Biochemist: The target is the PPC domain-containing protein from Mycoplasma marinum.

Target sequence: MEYKKLNNGSIALKISIGEKIRESLTKLVADEAIKFAKIEGVGAIENVTLGFLQENGEYKTKEFKEELELLSMKGSIAGDGEIHLHVTLGKKDFSVIGGHFFEGEVIGVGEIFITILSDQSILKKQTGKDKFPTWQLK

Starting minibinder: SKQDFYYNYVEKNSRFLKDPEIFKRLVKKVGGDEKKALRIAGKLLYEFEKEADKKYKELVDKLGEKEFRKKMKEAVEKISEKYKKKLEKYLQ

In silico complex, binder last:
Amino acid sequence: MEYKKLNNGSIALKISIGEKIRESLTKLVADEAIKFAKIEGVGAIENVTLGFLQENGEYKTKEFKEELELLSMKGSIAGDGEIHLHVTLGKKDFSVIGGHFFEGEVIGVGEIFITILSDQSILKKQTGKDKFPTWQLK
Amino acid sequence: SKQDFYYNYVEKNSRFLKDPEIFKRLVKKVGGDEKKALRIAGKLLYEFEKEADKKYKELVDKLGEKEFRKKMKEAVEKISEKYKKKLEKYLQ
């Protein structure tokens, strides 16, 4: 992967062919100590694993081995650098699928914007009836 | 499925690297430097997940679901203990 820090404090990230998106983002977040940010992206990917959160707090997952257009990636970086990603994907027949994004491999391009929102950490904690850790805003 | 087990079990066993109370302790140990604490925890998480993924890829196509769950559980727990020890060295 290659990335450039921009004048406004945001990051432009290019993920190379054969590289994995979440793995690349995890390394970038660690290397740059990103505390609180928004993620957006487009690209062409394959070997995608999506998830859907079940009532018991676990994910049901599905693998899509085919080539897919990454139509949107939306995510956050919060807590201790935790990456949370959802995607919409275009299939060859132009139907759309989506869900929680666990991983995918770049086959054409992976162009991702990381918008740094704060120099403060917004921590995540599972409280009350939460099924998973959520932002601690107080 | 084997994939369902893997992703959910890795998340469960790596959660301590994302625990806000442990993060507060880490920040204190590095003199209040939140960026340094993030780099430490982030590196440990990256290495954890990379090790786990390597083991997943070794096992997922070779084993049936019962044996995969058993061996993958043991592997993830061993990786988790390794990284708990690494983190404890920073917190001492």
């Amino acid at each position: 992967m290659e990335y450039k820090k921009l004048n406004n404090g945001s990051i432009a990230l290019k993920i190379s062919i054969g590289e994995k998106i979440r793995e690349s983002l995890t390394k970038l977040v660690a290397d740059e100590a990103i505390k609180f940010a928004k993620i957006e992206g487009v690209g062409a990917i394959e070997n995608v694993t999506l998830g859907f959160l079940q009532e018991n707090g676990e994910y049901k997952t599905k693998e899509f081995k085919e080539e897919l257009e990454l139509l949107s990636m939306k995510g956050s970086i919060a807590g201790d650098g935790e990456i949370h990603l959802h995607v919409t994907l275009g299939k060859k027949d132009f139907s759309v699928i989506g869900g929680h994004f666990f991983e995918g491999e770049v086959i054409g391009v992976g162009e991702i914007f990381i918008t740094i929102l704060s120099d403060q950490s917004i921590l995540k904690k599972q409280t009350g009836k939460d099924k998973f850790p959520t932002w601690q805003l107080k | 499925s084997k994939q369902d087990f893997y992703y959910n079990y890795v998340e469960k066993n790596s959660r301590f690297l994302k625990d806000p109370e442990i993060f507060k302790r880490l920040v204190k140990k590095v003199g209040g430097d939140e960026k340094k604490a993030l780099r430490i925890a982030g590196k440990l998480l990256y290495e954890f997940e990379k090790e786990a993924d390597k083991k997943y890829k070794e096992l997922v196509d070779k084993l049936g679901e019962k044996e995969f769950r058993k061996k993958m559980k043991e592997a993830v727990e061993k990786i988790s203990e390794k990284y708990k020890k690494k983190l404890e060295k920073y917190l001492q």

Every structure and binding outcome here is predicted by computation, not measured.

In the first step, do the binder mutations glutamine 3 to lysine and aspartate 4 to serine leave the target bound more firmly?

Structural biologist: Yes, more firmly in the prediction, so this becomes the working design. Both sit in the binder's first helix. Lys3 keeps glutamine's hydrogen bond to target Thr49 and also reaches Glu63. Ser4 still bonds to target Thr61, now through its own backbone, and adds a bond to the backbone of Tyr59. Shedding negative charge near an acidic strand may help, but neither mutation can take the credit alone.

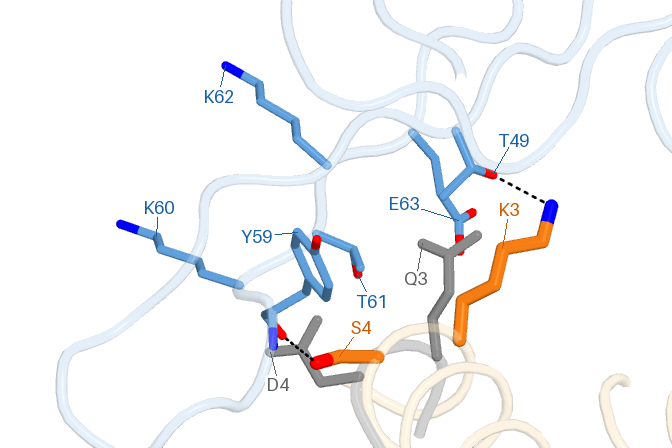
Glutamine 3 to lysine and aspartate 4 to serine near target Thr49, Tyr59, Thr61 and Glu63, with old side chains gray, new ones orange and target residues blue. Each close-up shows one of several predicted models, with close polar atoms joined by dashes; the discussion ignores those that don't recur across predictions.

Biochemist: What is the expected effect of lysine 35 to methionine?

Structural biologist: It is expected to diminish binding, so we keep lysine. In the binder's third helix, Lys35 rests against Ala33 and the target's own Lys35. With methionine, the complex cannot be modelled reliably, so the cause stays unclear.

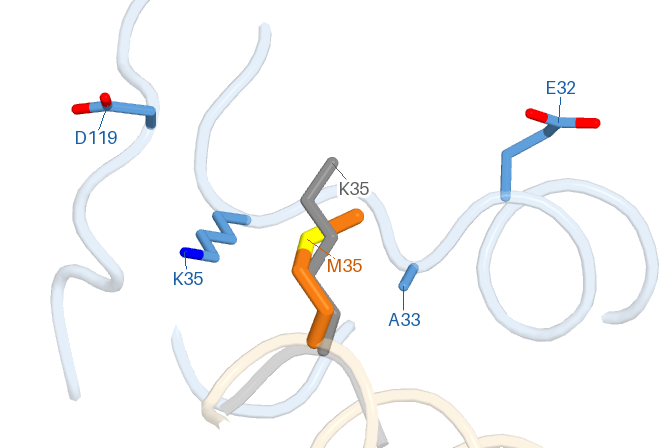
Lysine 35 to methionine, with target Glu32, Ala33, Lys35 and Asp119.

Biochemist: Does leucine 38 to glutamine make a better, worse or equivalent binder?

Structural biologist: A worse one, as predicted, and it is dropped. Glutamine keeps this third-helix leucine's contacts with target Ala33, Lys35 and Asp80, and even bonds to the backbone of Ile34. However, binder Phe23 loses target Leu123. Perhaps the new bond does not repay the cost of stripping water from an amide.

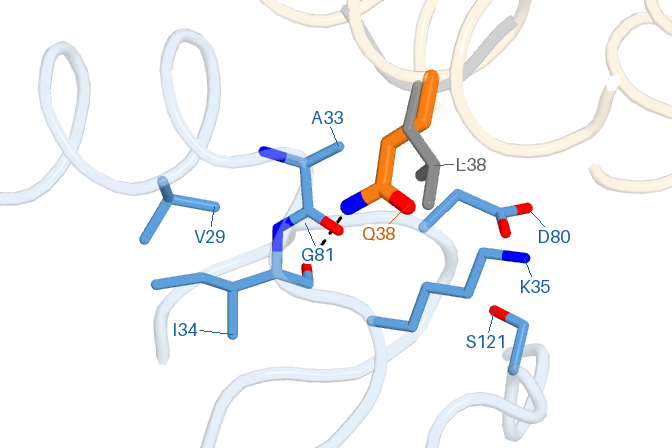
Leucine 38 to glutamine, with target Ala33, Ile34, Lys35 and Asp80.

Biochemist: Is arginine 39 to lysine likely to gain or lose affinity?

Structural biologist: Likely neither; predicted affinity roughly holds, and arginine stays. Either long, positive side chain lies against target Ala33, which suggests they do much the same job here.

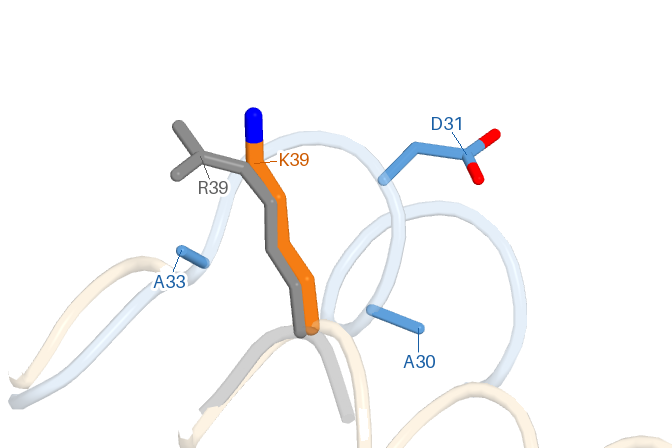
Arginine 39 to lysine, with target Ala30, Asp31 and Ala33.

Biochemist: Does leucine 38 to isoleucine hold the target more firmly than the working design does?

Structural biologist: Yes, the modelled hold is firmer, and we carry it forward. Isoleucine stays against target Ala33 and Lys35, though it leaves Asp80 in this model. Farther off, binder Ser4 shifts its bonding from target Tyr59 toward Thr61. The contacts don't clearly explain the gain; branching closer to the backbone may fit better while staying hydrophobic.

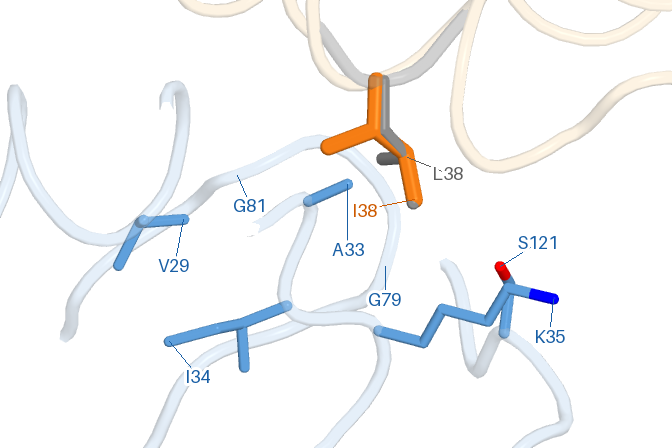
Leucine 38 to isoleucine, with target Val29, Ala33, Ile34 and Lys35.

Biochemist: What should we expect from tyrosine 7 to serine with glutamate 34 to alanine?

Structural biologist: Greatly diminished binding in the prediction, so neither is kept. Binder Tyr7 lies against target Thr49 and Phe102, while binder Glu34 forms a salt bridge with target Lys35. The variant has no dependable docked structure. Losing the ring, the charge or both could be responsible.

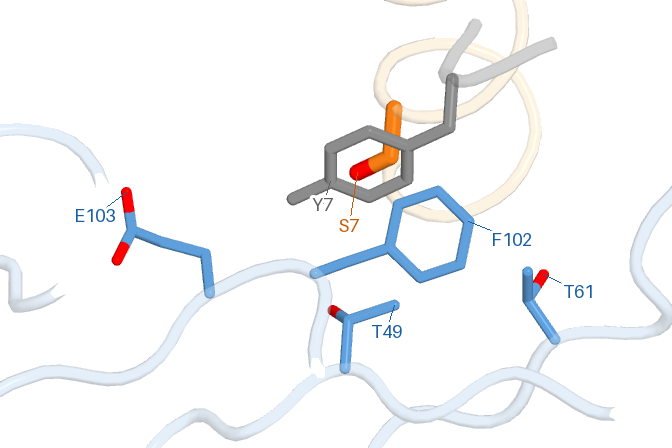
Tyrosine 7 to serine, with target Thr49, Thr61, Phe102 and Glu103.

Biochemist: How do you rate glutamate 34 to glutamine with arginine 39 to methionine?

Structural biologist: As a far worse predicted binder, which we discard. Glutamine cannot form the salt bridge to target Lys35, and methionine removes the positive charge beside target Ala33. Again the binder's placement is uncertain. Both variants lacking Glu34 fare badly, which hints that its charge matters, though each carries another mutation.

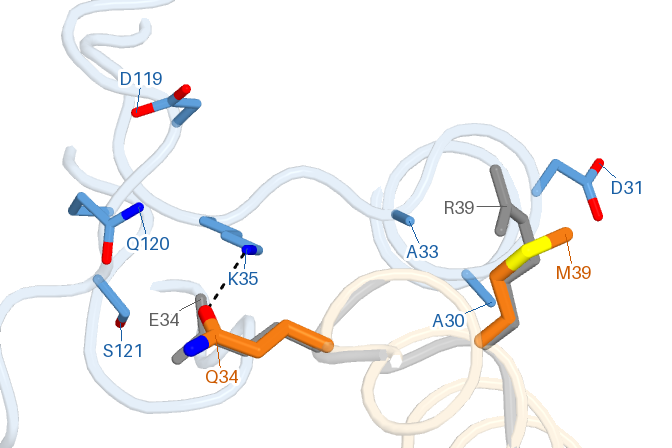
Glutamate 34 to glutamine and arginine 39 to methionine, with target Asp31, Ala33 and Lys35.

Biochemist: Would tyrosine 7 to leucine with aspartate 53 to histidine gain or lose affinity?

Structural biologist: It is predicted to lose a great deal, and is set aside. Leu7 still touches target Phe102 but no longer Thr49. In the third helix, His53 escapes aspartate's like-charge encounter with target Glu23, yet has only a hydrogen bond to Lys20 where there was a salt bridge. Either trade could be costly.

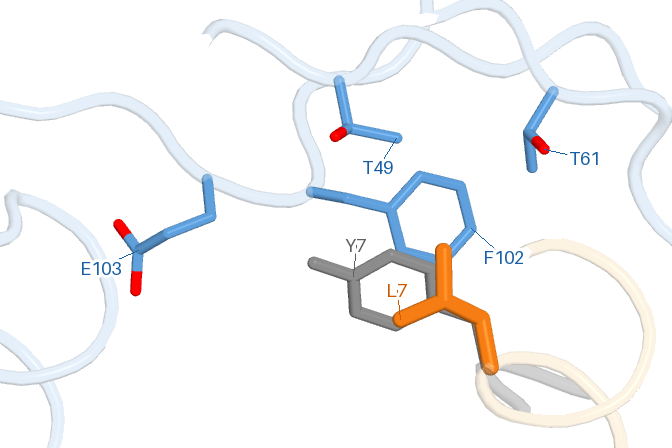
Tyrosine 7 to leucine, with target Thr49, Thr61, Phe102 and Glu103.

Biochemist: Is the target bound more firmly with glutamate 49 to glutamine?

Structural biologist: No, less firmly in the model, so glutamate remains. Binder Glu49 forms a salt bridge from the third helix to target Arg22, whereas glutamine only grazes Thr26. With the two side chains so similar in size, the missing charge is the likely cause.

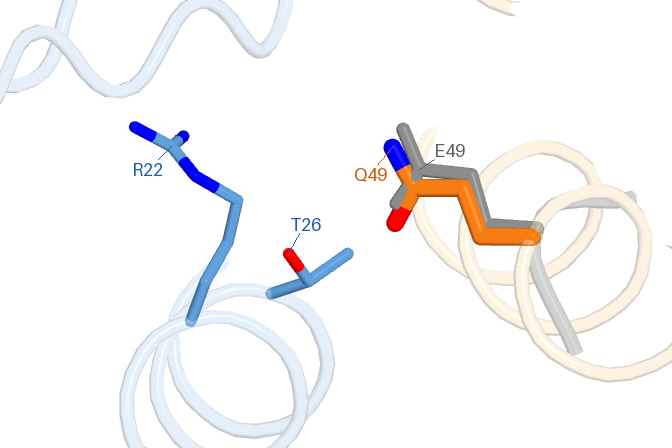
Glutamate 49 to glutamine, with target Arg22 and Thr26.

Biochemist: What effect should glutamate 11 to methionine with lysine 18 to phenylalanine have?

Structural biologist: They are expected to enhance binding, and both join the working design. These first-helix residues each sat near a like charge, Glu11 by target Glu82 and Lys18 by target Arg22. Now Met11 nestles against target Tyr59 and Phe102, and Phe18 takes over lysine's contact with Glu82. Replacing repulsion with nonpolar contact plausibly explains the gain, although binder Arg15 loses its salt bridge to target Glu82 in this model.

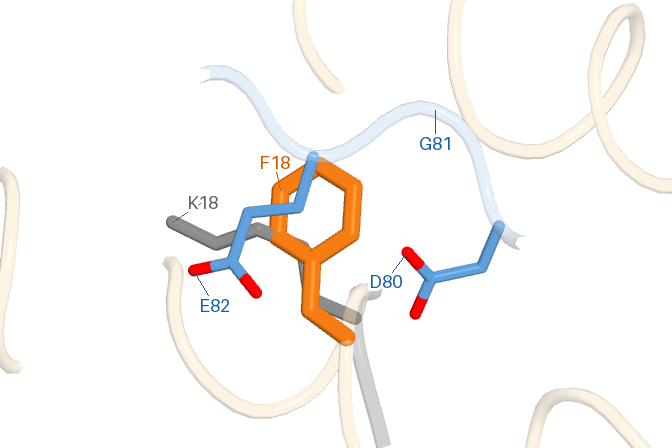
Lysine 18 to phenylalanine, with target Asp80, Gly81 and Glu82.

Biochemist: Is lysine 43 to proline with glutamate 49 to alanine better, worse or equivalent?

Structural biologist: Far worse by prediction, with no trustworthy binding arrangement, so both are dropped. Binder Lys43 only brushes target Ala30, but proline lacks a backbone amide hydrogen and could disrupt the third helix. Alanine also forfeits the salt bridge to target Arg22, whose loss already looked costly.

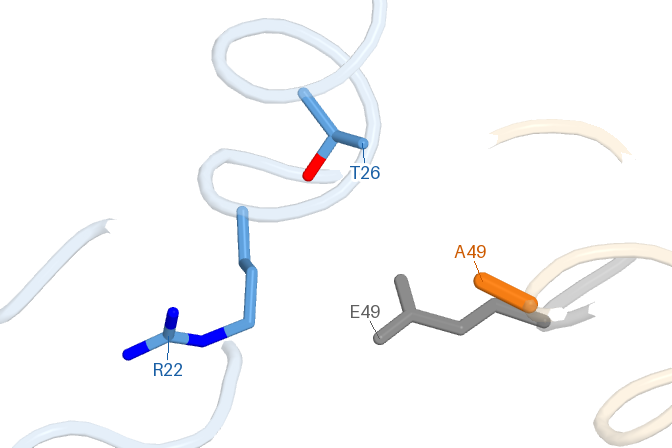
Glutamate 49 to alanine, with target Arg22 and Thr26.

Biochemist: Which way is affinity likely to move with arginine 39 to lysine and lysine 43 to tyrosine?

Structural biologist: Upward, in the prediction, and we adopt both. Tyr43 turns that glancing touch into real contact with target Ala30 and hydrogen bonds to Asp31. Lys39 stays on target Ala33 and now bonds to the backbone of Ala30 and Asp31. Since lysine alone made little difference earlier, the gain probably comes from tyrosine or from the pair together.

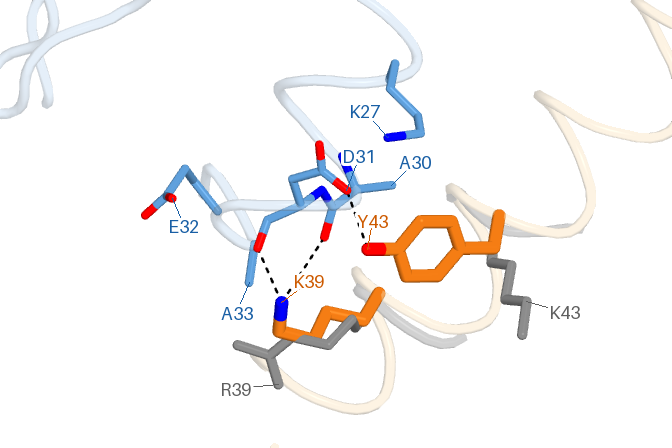
Arginine 39 to lysine and lysine 43 to tyrosine, with target Ala30, Asp31 and Ala33.

Biochemist: Does lysine 35 to glutamate give a firmer hold?

Structural biologist: No, a weaker predicted hold, so lysine stays. Glutamate still touches target Ala33, but elsewhere binder Arg15 and Pro20 lose target Pro133 and Lys125, and Lys39 loses its bond to Ala30. Since neutral methionine also fared worse, positive charge may be useful here, though no salt bridge shows why.

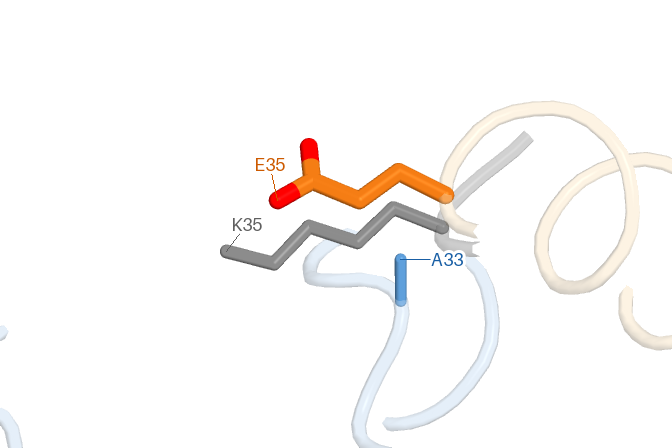
Lysine 35 to glutamate, with target Ala33.

Biochemist: What is expected of arginine 15 to threonine with isoleucine 38 to lysine?

Structural biologist: Sharply diminished binding in the model; neither is retained. In the working design, binder Arg15 again pairs with target Glu82 and touches Pro133, while the shorter threonine makes no lasting contact. Lys38 gains a salt bridge to target Asp80 and a bond to the backbone of Gly79, but binder Phe23 loses Leu123, as it did with glutamine at 38. That fits a nonpolar preference there, though losing arginine could matter as much.

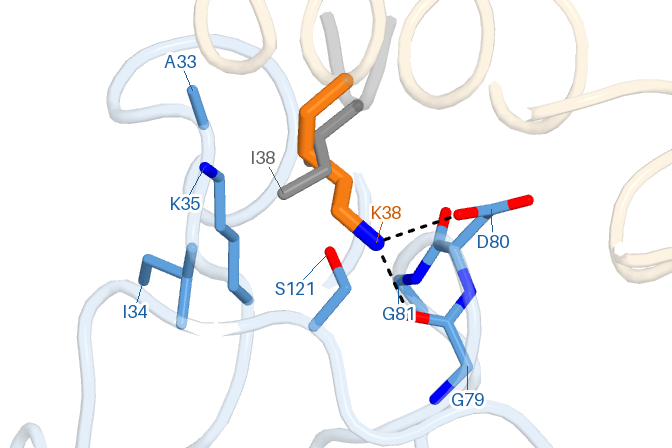
Isoleucine 38 to lysine, with target Ala33, Lys35, Gly79 and Asp80.

Biochemist: How does phenylalanine 18 to arginine with lysine 39 to arginine compare?

Structural biologist: It is a worse predicted binder, and we leave it. Arg18 lies along target Asp80 and Glu82, as the ring does, without forming a salt bridge to either. Arg39 keeps target Ala33 but lacks lysine's bonds to the backbone of Ala30 and Asp31. Those bonds, or the flat ring, may be what is missed.

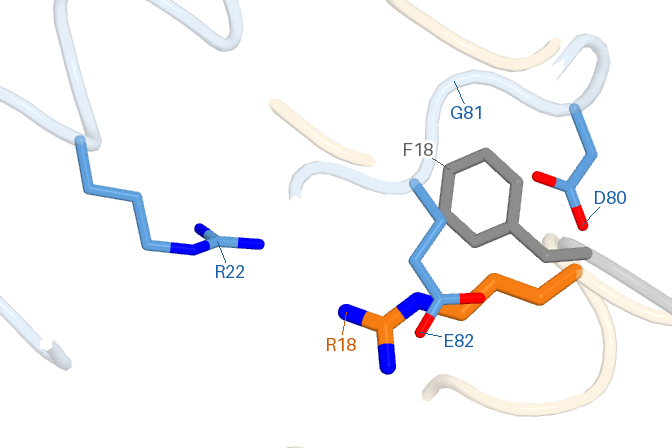
Phenylalanine 18 to arginine, with target Arg22, Asp80 and Glu82.

Biochemist: Is tyrosine 7 to phenylalanine with phenylalanine 23 to tyrosine likely to gain or lose affinity?

Structural biologist: Likely to lose, by the prediction, so both rings stay as they are. Phe7 preserves the contacts with target Thr49, Phe102 and Glu103. In the second helix, Tyr23 keeps target Asp80 and Leu123 and adds a hydrogen bond to Ser121. The local contacts don't explain the decline, though binder Pro20 parts from target Lys125 and Lys39 loses its bond to Ala30.

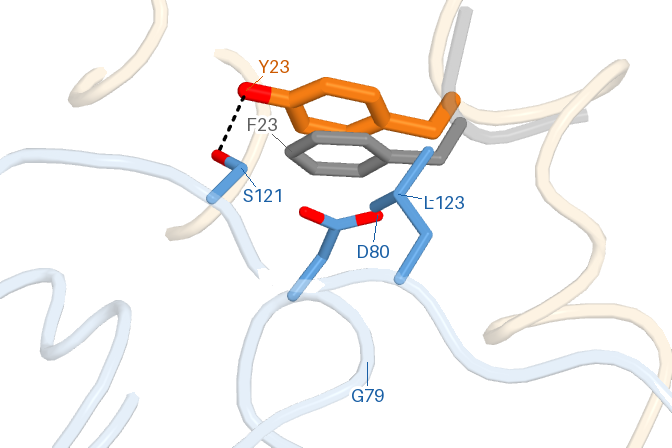
Phenylalanine 23 to tyrosine, with target Gly79, Asp80, Ser121 and Leu123.

Biochemist: Does glycine 42 to leucine leave the target more firmly bound?

Structural biologist: No, far less firmly in the prediction, so glycine is kept. From the third helix, Gly42 just skims target Thr26 and Ala30. Leucine reaches Val29, Ala30 and Gly81, but binder Tyr7, Phe18 and Pro20 lose target Glu103, Asp80 and Lys125, respectively. Its bulk probably wedges the surfaces apart.

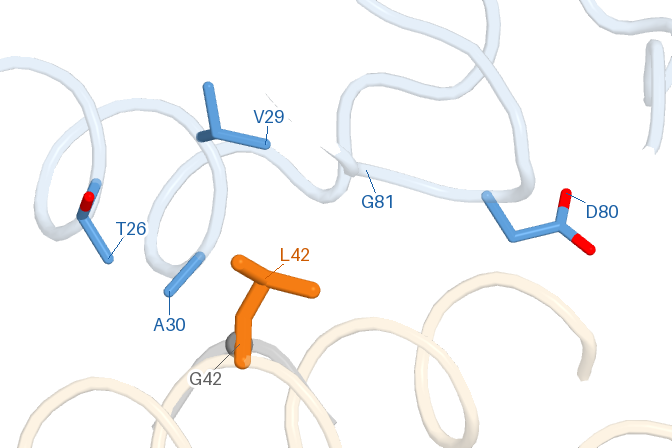
Glycine 42 to leucine, with target Thr26, Val29, Ala30 and Gly81.

Biochemist: What is the expected effect of lysine 3 to serine?

Structural biologist: It is expected to enhance binding, and enters the working design. Serine gives up lysine's salt bridge to target Glu63, but still touches that residue and hydrogen bonds to Thr61. Binder Ser4 adds a backbone bond to target Thr61, and binder Tyr56 now bonds to Glu63. A small side chain may let this helix end settle more snugly against the strand.

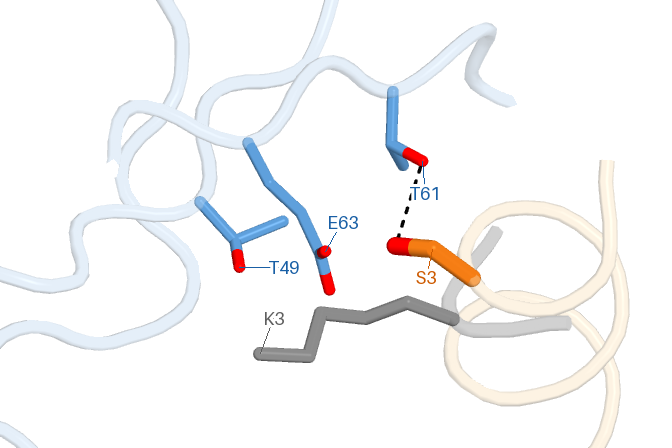
Lysine 3 to serine, with target Thr49, Thr61 and Glu63.

Biochemist: Is asparagine 8 to arginine with phenylalanine 18 to methionine better, worse or equivalent?

Structural biologist: Far worse as modelled, and neither is kept. Binder Asn8 fits against target Glu58 and Tyr59 and bonds to the latter's backbone. Arginine scarcely meets Tyr59, and binder Met11 loses it too. Met18 keeps target Glu82 but trades Asp80 for Gly81. The lost backbone bond is a plausible cause, though the ring's removal may contribute.

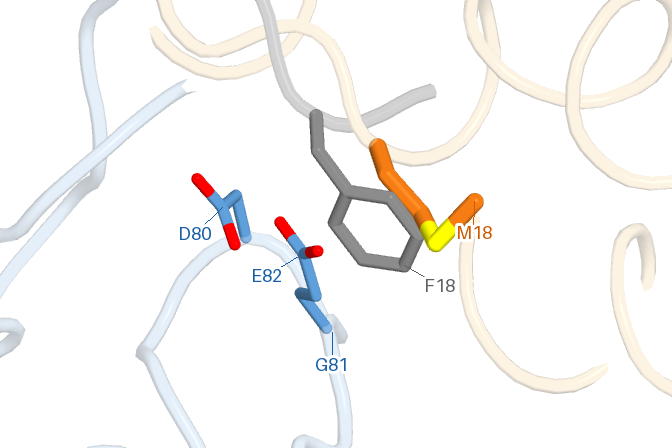
Phenylalanine 18 to methionine, with target Asp80, Gly81 and Glu82.

Biochemist: Which design comes out best overall?

Structural biologist: The working design, with Ser3, Ser4, Met11, Phe18, Ile38, Lys39 and Tyr43. It is predicted to bind far better than the start, through a confidently modelled interface.

Final sequence: SKSSFYYNYVMKNSRFLFDPEIFKRLVKKVGGDEKKAIKIAGYLLYEFEKEADKKYKELVDKLGEKEFRKKMKEAVEKISEKYKKKLEKYLQ

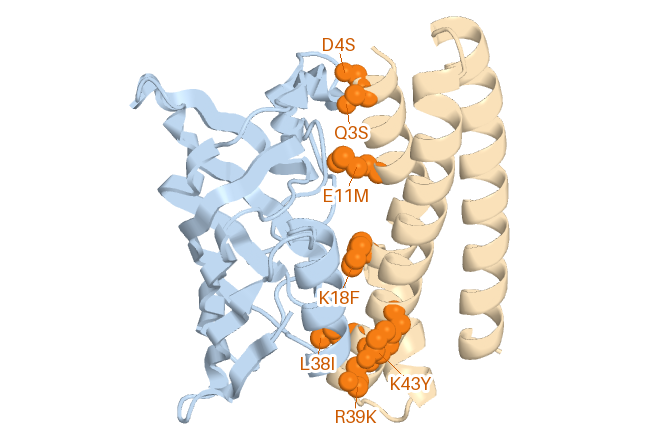
The whole final complex, with the target pale blue, the binder pale orange and side chains that differ from the start as orange spheres.

Biochemist: What does this target want from a binder?

Structural biologist: Along the first helix, the predictions favor small polar residues at 3 and 4 bonding to target Thr61, asparagine at 8 for the backbone of Tyr59, and tyrosine at 7 and methionine at 11 against Phe102. They favor aromatic rings at binder 18 and 23 beside the target's Asp80 loop.

Along the third helix, they favor nonpolar isoleucine at 38, lysines at 35 and 39, tiny glycine at 42 and tyrosine at 43, all around target Ala30 to Lys35. Binder Tyr46, never varied, covers target Glu23, Thr26 and Lys27. Salt bridges join binder Arg15, Glu34, Glu49 and Asp53 to target Glu82, Lys35, Arg22 and Lys20, respectively. Of these, only Glu49 is tested alone, and many of the other preferences also rest on paired mutations.

The predictions argue against neutralizing those charges, placing like charges together at 11 and 18, and putting a polar side chain at 38, bulk at 42 or proline within the third helix. An added hydrogen bond or salt bridge is not enough if the neighboring surfaces fit less well.